# Designing a nanobody against a DUF1844 protein from Desulfurella

The target is a DUF1844 domain-containing protein from Desulfurella: MTFEEFILSVAGGAYVQLGIVEDPFDNTKKIDLDMAKASIELLEMLKEKTKNNLTKDEQDLIDSIIYDLNEKYNEKQNKQVRQ

The starting binder is this nanobody, numbered sequentially along its chain: QVQLQESGGGLVQAGGSLTLSCAVSGLSISGYEVGWFRQAPGKEREFVAAIEPVGDPTYYTDSVKGRFTISRDNAKNTVFLQMNSLKPEDTAVYYCAAVRRFYDDDYSDADGYKYWGQGTQVTVSS

Predicted structure:
């Protein structure tokens, strides 16, 4: 398993928890913002622990995924607050 | 330097099959959205298929659904387009394209892709 494969796997879980991707067990879309946030925080921790040890492409990948997940998290959080 | 190189095109009879390959250098395709587009003479470039970087969901234009399959092999850094049951209307130059993007509804918009190959000709005779 490469670093990229691992990061994409964690991101996939977060996309499911944001309701963007269907749950692979039941093919439904459900939102769990607490779990989504935990997955994003895991990626942020991995980014910090691997600081100065990533290739340019690996760094760009984890930065781009964290950015995208935060954008989608904020969008989903705003929709749940607004009625 | 990023390079996308298509191969596997050629002349085939209607009902036949071809496999197109897009070999990529300068980036790892596992983190990129990759699409196939095609352009027939006198027509605009049109979307054929795309594969997303997370979970590998695939998308197809309606005219190729059930006949074409996009897939990727991350170990070879290569994306494939398996084309079955080919028709004369599939005749075109086929291009692969890539962009770092995740779950975006614009996968069919050629203007959203950053890196492009030079294309490979597919000709389907009746």
């Amino acid at each position: 398993m490469t670093f990229e494969e691992f990061i994409l796997s964690v991101a996939g879980g977060a996309y499911v928890q944001l309701g963007i991707v269907e749950d692979p067990f039941d093919n439904t879309k459900k939102i769990d913002l607490d779990m989504a946030k935990a997955s994003i925080e895991l990626l942020e921790m991995l980014k910090e622990k691997t600081k100065n040890n990533l290739t340019k492409d690996e760094q760009d990948l984890i930065d781009s995924i964290i950015y995208d997940l935060n954008e989608k998290y904020n969008e989903k959080q705003n929709k749940q607050v607004r009625q | 330097q990023v390079q996308l190189q298509e191969s596997g095109g050629g002349l085939v009879q209607a009902g036949g099959s071809l496999t197109l390959s897009c070999a990529v250098s300068g980036l790892s395709i596992s983190g990129y959205e990759v699409g196939w587009f095609r352009q027939a003479p006198g027509k605009e470039r049109e979307f054929v298929a795309a594969i997303e970087p997370v979970g590998d969901p695939t998308y197809y234009t309606d005219s190729v659904k059930g006949r074409f399959t996009i897939s990727r092999d991350n170990a070879k850094n290569t994306v494939f387009l398996q084309m079955n049951s080919l028709k004369p209307e599939d005749t075109a130059v086929y291009y692969c394209a890539a962009v770092r993007r995740f779950y975006d509804d614009d996968y069919s918009d050629a203007d959203g892709y950053k890196y492009w190959g030079q294309g490979t000709q597919v000709t389907v005779s009746s």

None of these binders has been made or tested, so all structures and binding effects are computed predictions.

1. What does R100T do in the binder's CDR3? It is predicted to weaken binding sharply relative to the starting design, which is our first template (the best design so far). R100 forms salt bridges with the target's D57 and D60 and lies against D60, L61 and S64. The variant has no reliable bound model, but threonine is short and uncharged, so it probably cannot serve this acidic stretch of helix.

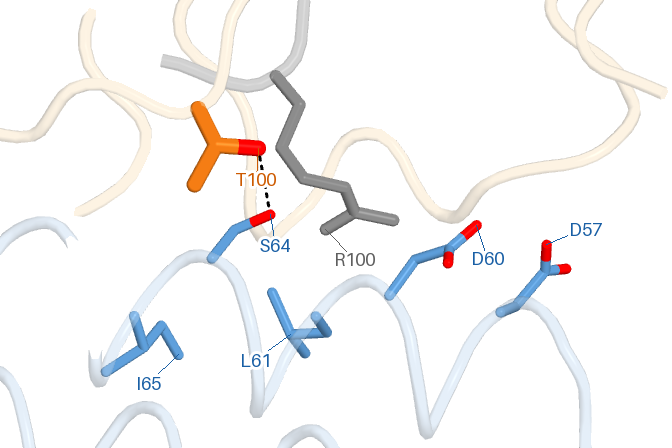
R100T beside target D57, D60, L61, S64 and I65, with the old side chain in gray, the new one in orange and target residues in blue. The close-ups each come from a single predicted structure, whose polar contacts are dashed; the text goes by what most predictions agree on, which may be fewer bonds.

2. How does F102L, also in CDR3, fare? It is predicted to be strongly deleterious. F102 rests on the target's L61, S64, I65 and D68, and its backbone hydrogen-bonds to K72. With leucine, no convincing complex emerges. Both residues are hydrophobic, which suggests that the size and flat shape of the ring matter here.

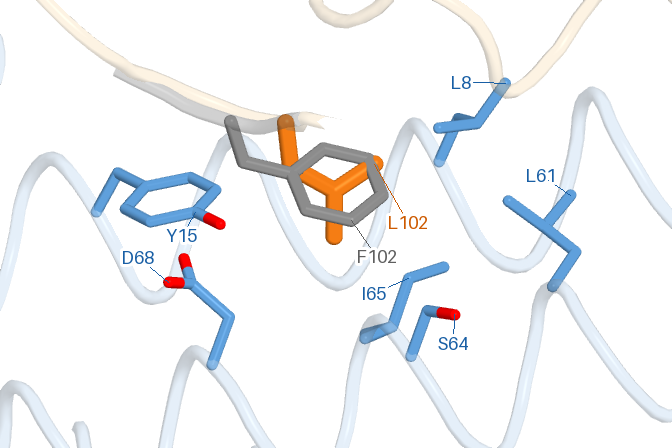
F102L with target L8, Y15, L61, S64, I65 and D68.

3. What happens when L27Y in CDR1 is paired with R100K? The variant underperforms in silico, and its pose is uncertain. In the template, L27 only grazes the target's D57. Lysine keeps the charge of R100 but lacks arginine's broad, hydrogen-bonding tip. That may be the cost, though the two replacements cannot be separated.

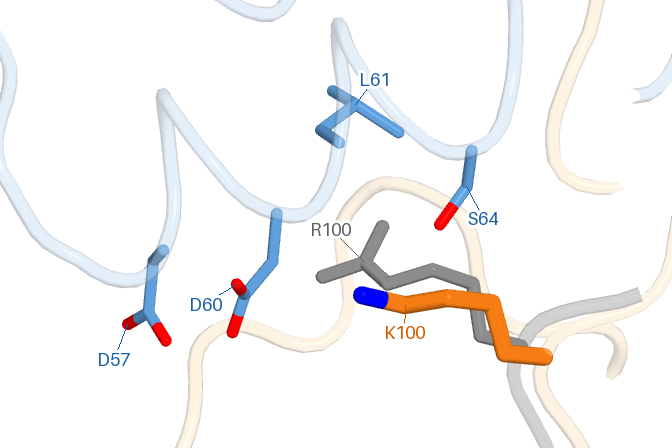
R100K with target D57, D60, L61 and S64.

4. Does D56L in CDR2 make a difference? It is predicted to be neutral, and the template stays. Neither side chain makes a lasting contact with the target. Elsewhere, binder S28 and S30 settle against the target's D57 and E4, respectively, while V54 leaves target Y15 and R100 loses its salt bridge to D57. These shifts may simply cancel.

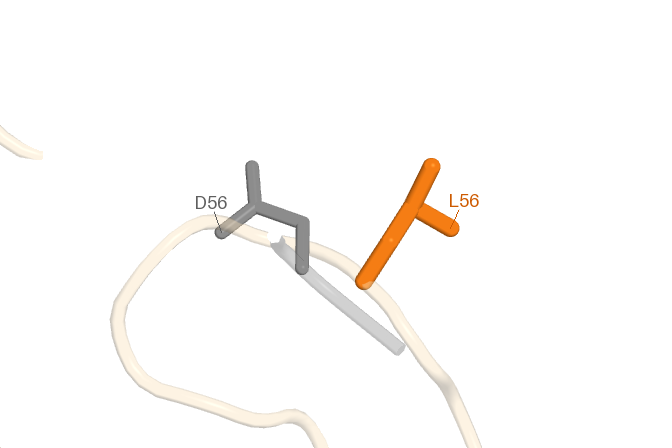
D56L, with no target residue near enough to be drawn.

5. What about P53W in CDR2 together with F102L? The pair is predicted to diminish binding greatly, leaving no dependable pose. P53 only brushes the target's L8 in the template. Since F102L alone is already very costly, this variant says little about the tryptophan.

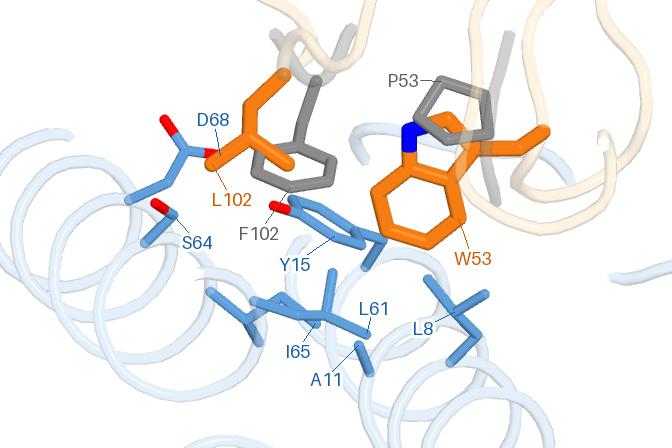
F102L and P53W with target L8, A11, Y15, L61, S64, I65 and D68.

6. How do S30D in CDR1 and V54M in CDR2 work together? The variant underperforms badly in silico and cannot be placed on the target with confidence. In the template, S30 hydrogen-bonds to the target's E4, and V54 leans on its Y15. Aspartate might be repelled by E4, and the long, flexible methionine might fit poorly, so either could be responsible.

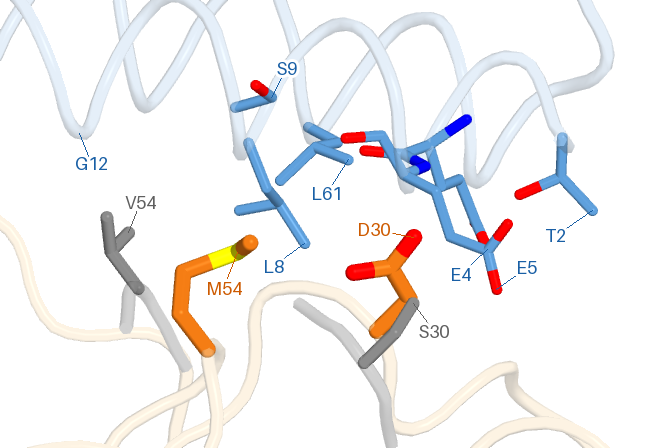
V54M and S30D, overlaid on the template's pose, with target T2, E4, E5, L8, S9, G12 and L61.

7. What comes of combining L27M with R100K? This is predicted to weaken binding. M27 skims the target's D57 just as leucine does, but K100 keeps only the contact with S64, without the salt bridges to D57 and D60. Binder S28 gains packing on D57, and F102 loses the target's L61. Lysine is the likelier cause, suggesting that positive charge alone does not replace arginine.

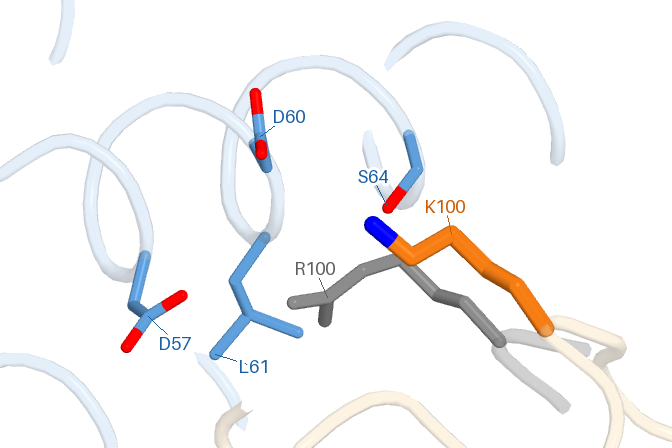
R100K beside target D57, D60, L61 and S64.

8. Where does S30T with P53W leave the binder? The combination is predicted to be deleterious. T30 touches the target's L8 instead of hydrogen-bonding to E4, and W53 spreads over L8 and Y15. Meanwhile, binder V54 loses Y15, and the target's D57 loses both its backbone hydrogen bond from S28 and its salt bridge with R100. The bulky tryptophan may displace its neighbors, although this pair does not isolate it.

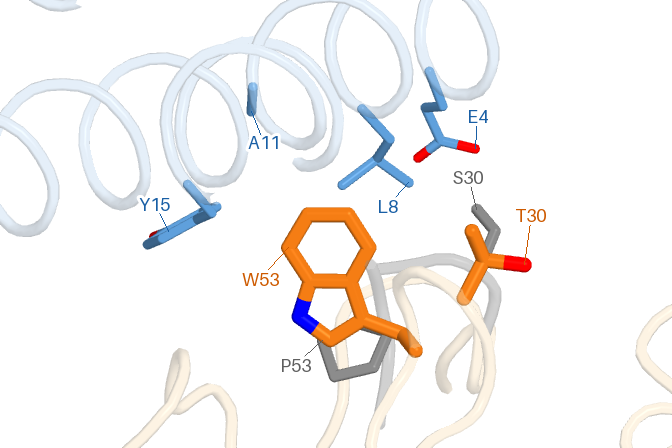
P53W and S30T with target E4, L8, A11 and Y15.

9. What is the effect of S30L alone? Predicted binding is essentially unchanged, so the template is kept. Leucine gives up the hydrogen bond to the target's E4 and packs against E4, E5 and L8. The S28 backbone bond and the R100 salt bridge to target D57 also disappear. New packing seems to offset the lost polar contacts.

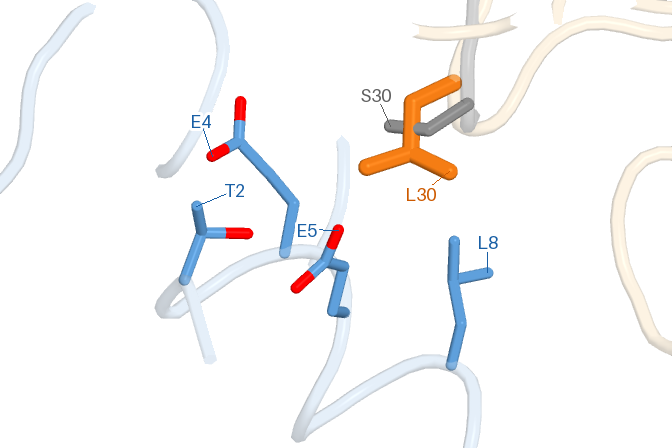
S30L with target T2, E4, E5 and L8.

10. And S30N alongside R100K? This variant is predicted to diminish binding. N30 preserves the hydrogen bond to the target's E4 and adds packing on E4 and L8, though binder S28 loses its backbone bond to D57. K100 again reaches only the target's S64. Every variant containing R100K has fallen behind, which points toward the lysine.

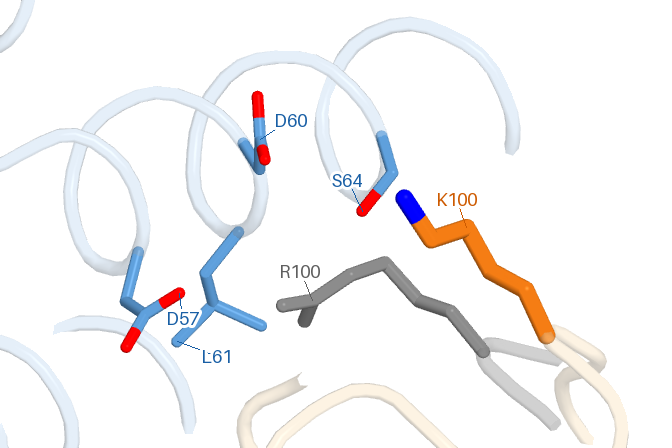
R100K near target D57, D60, L61 and S64.

11. How does the binder respond to S28Y in CDR1? The replacement is predicted to be neutral and is not carried forward. Tyrosine lies against the target's E4 where serine makes a hydrogen bond, and the backbone bond to target D57 survives. That bond needs no particular side chain, which may explain the tolerance for a much larger residue.

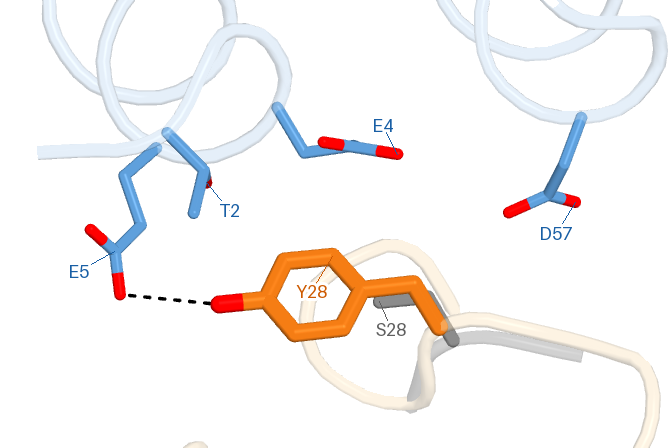
S28Y with target T2, E4, E5 and D57.

12. What do P53S and R100F do as a pair? They are predicted to weaken binding severely, and no trustworthy pose is found. Serine frees a backbone that proline restrains near the target's L8, while phenylalanine cannot form salt bridges with D57 or D60. Losing arginine is a plausible explanation, but P53S may contribute.

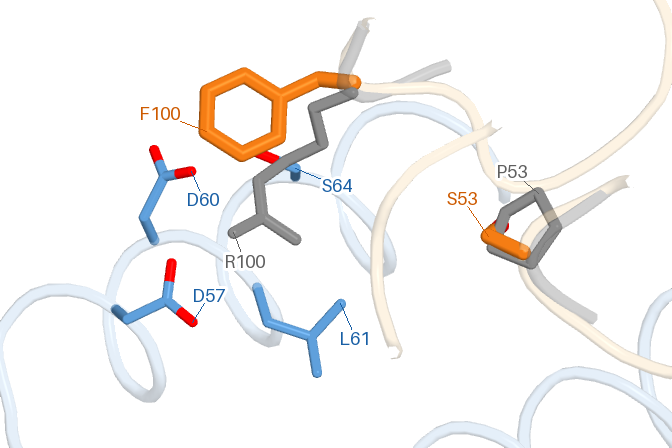
R100F and P53S, overlaid on the template's pose, with target D57, D60, L61 and S64.

13. What follows from V34A in CDR1 plus V54I? The variant outperforms in silico and becomes the template. Position 34 has no steady target contact before or after. I54 keeps valine's contact with the target's Y15 and also reaches L8, while binder F102 loses L61. Isoleucine's extra carbon may fill this hydrophobic patch better, but an indirect effect of V34A cannot be excluded.

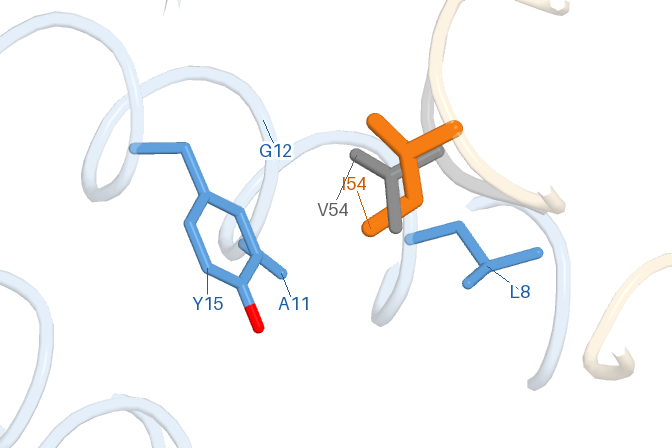
V54I with target L8, A11, G12 and Y15.

14. How do Y103F and D105E in CDR3 compare with this template? Together they are predicted to strengthen binding, and both are carried forward. F103 sits on the target's Y15, I20 and V21, as tyrosine does, and neither acid at position 105 holds a target contact. The contacts therefore do not explain the gain. Removing a hydroxyl may suit this nonpolar patch, but neither replacement is tried alone.

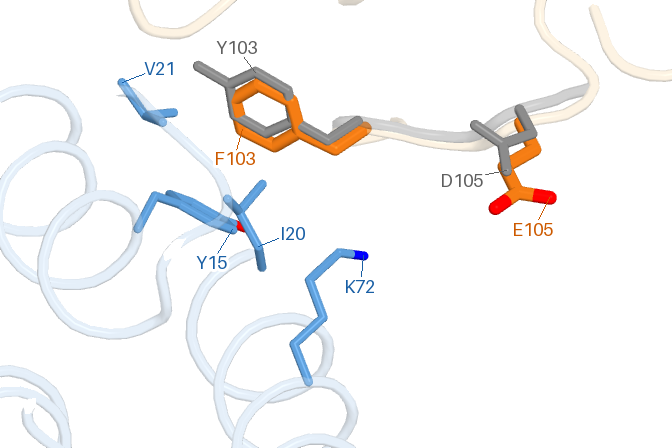
Y103F and D105E with target Y15, I20, V21 and K72.

15. What does F102K do? It is predicted to be highly deleterious, with no credible bound model. The template's F102 covers the target's S64, I65 and D68 and makes its backbone bond to K72. Lysine could in principle pair with D68, but it offers no ring. As with leucine, the result suggests that this surface favors a broad aromatic face.

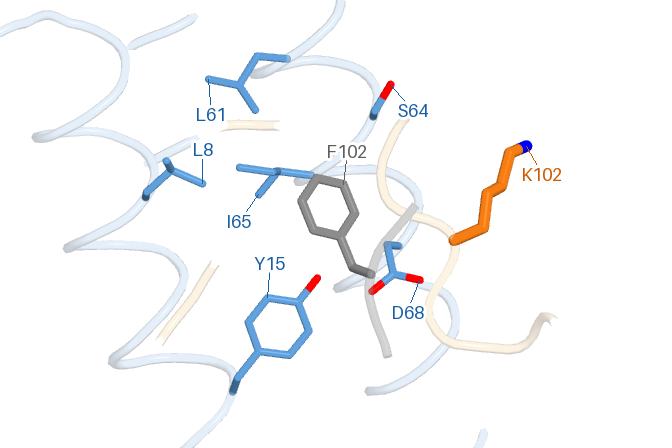
F102K, overlaid on the template's pose, with target L8, Y15, L61, S64, I65 and D68.

16. What is the result of L27V with F103P? The variant underperforms in silico. V27 packs on the target's D57 more firmly than leucine, and binder S28 and F102 gain packing on E4 and L61, respectively. However, P103 keeps the target's Y15 and V21 but misses I20, and F102 loses its backbone bond to K72. Proline may be too small and too restrictive for this loop, though it is not tested separately.

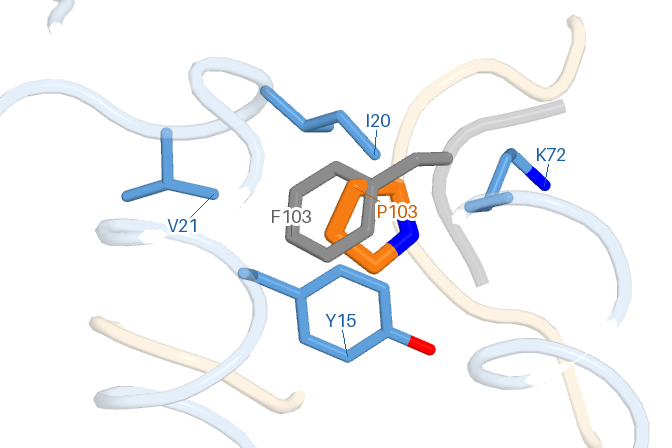
F103P with target Y15, I20, V21 and K72.

17. What does S30T do by itself? It is predicted to boost binding and gives us a new template. By now S30 makes only glancing contact with the target's E4 and L8, whereas T30 packs against E4. Binder S28 gains packing on D57, and F102 on Y15 and L61, although the target's D57 loses a hydrogen bond from Y32 and its salt bridge with R100. The added methyl group may help seat the binder. This also casts suspicion on P53W in variant 8, though the template there is different.

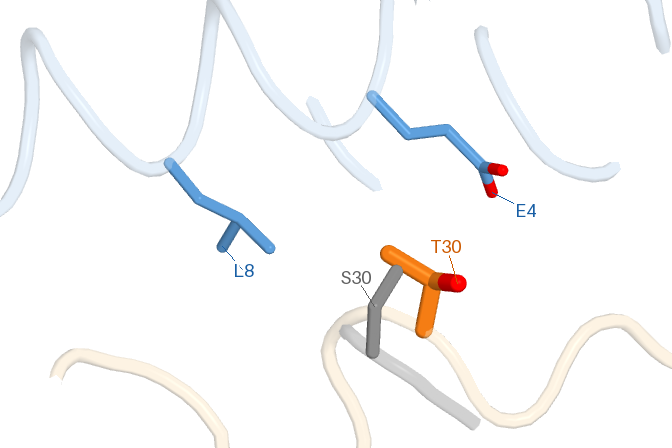
S30T with target E4 and L8.

18. How does I54M with R100I perform? It is predicted to diminish binding drastically, and the pose cannot be resolved. The template's I54 bridges the target's L8 and Y15, while R100 lies along D60, L61 and S64 and keeps a salt bridge to D60. Isoleucine cannot make that bridge, and methionine may fit less snugly at 54. Their separate costs are unknown.

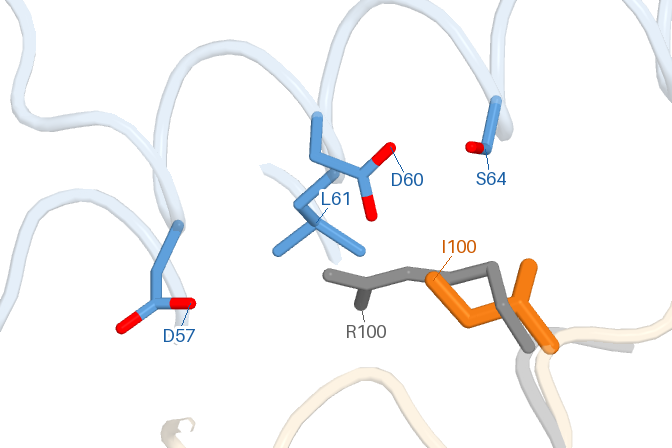
R100I, overlaid on the template's pose, with target D57, D60, L61 and S64.

The best design overall is variant 17, which carries S30T, V34A, V54I, Y103F and D105E. It is predicted to bind much more strongly than the starting nanobody, and its interface is modelled with confidence.

Its sequence is: QVQLQESGGGLVQAGGSLTLSCAVSGLSITGYEAGWFRQAPGKEREFVAAIEPIGDPTYYTDSVKGRFTISRDNAKNTVFLQMNSLKPEDTAVYYCAAVRRFFDEDYSDADGYKYWGQGTQVTVSS

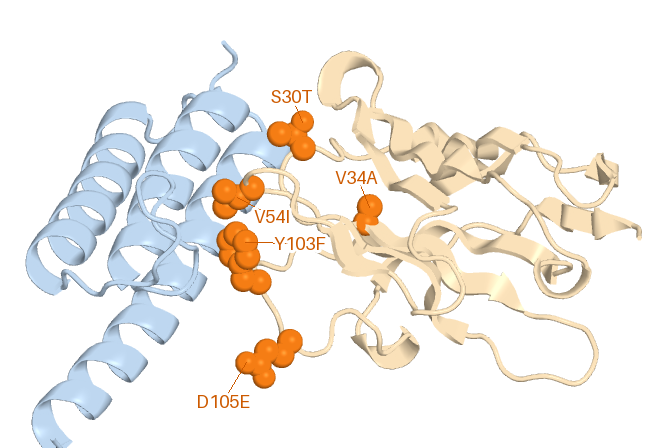
The whole final complex, with the target in pale blue, the binder in pale orange and side chains that differ from the start as orange spheres.

So what does this target want from a binder? Above all, the predictions favor arginine at binder position 100 and phenylalanine at 102. R100 lies along the target's D60, L61 and S64 and forms a salt bridge with D60; its bridge to D57 appears dispensable. F102 covers the target's Y15, L61, S64, I65 and D68, with its backbone bonded to K72.

Around that core, the predictions favor nonpolar side chains: phenylalanine at 103 against the target's Y15, I20 and V21, and isoleucine at 54 against L8 and Y15. Each arrives with a second replacement, so its individual benefit is inferred. In CDR1, threonine is favored at 30, against the target's E4. Position 28 contacts E4 and bonds to D57 through its backbone, and it accepts serine or tyrosine.

The predictions argue most clearly against replacing R100, even with lysine, or putting leucine or lysine at 102. Aspartate at 30, tryptophan or serine at 53, methionine at 54 and proline at 103 also call for caution, though they appear only in paired replacements.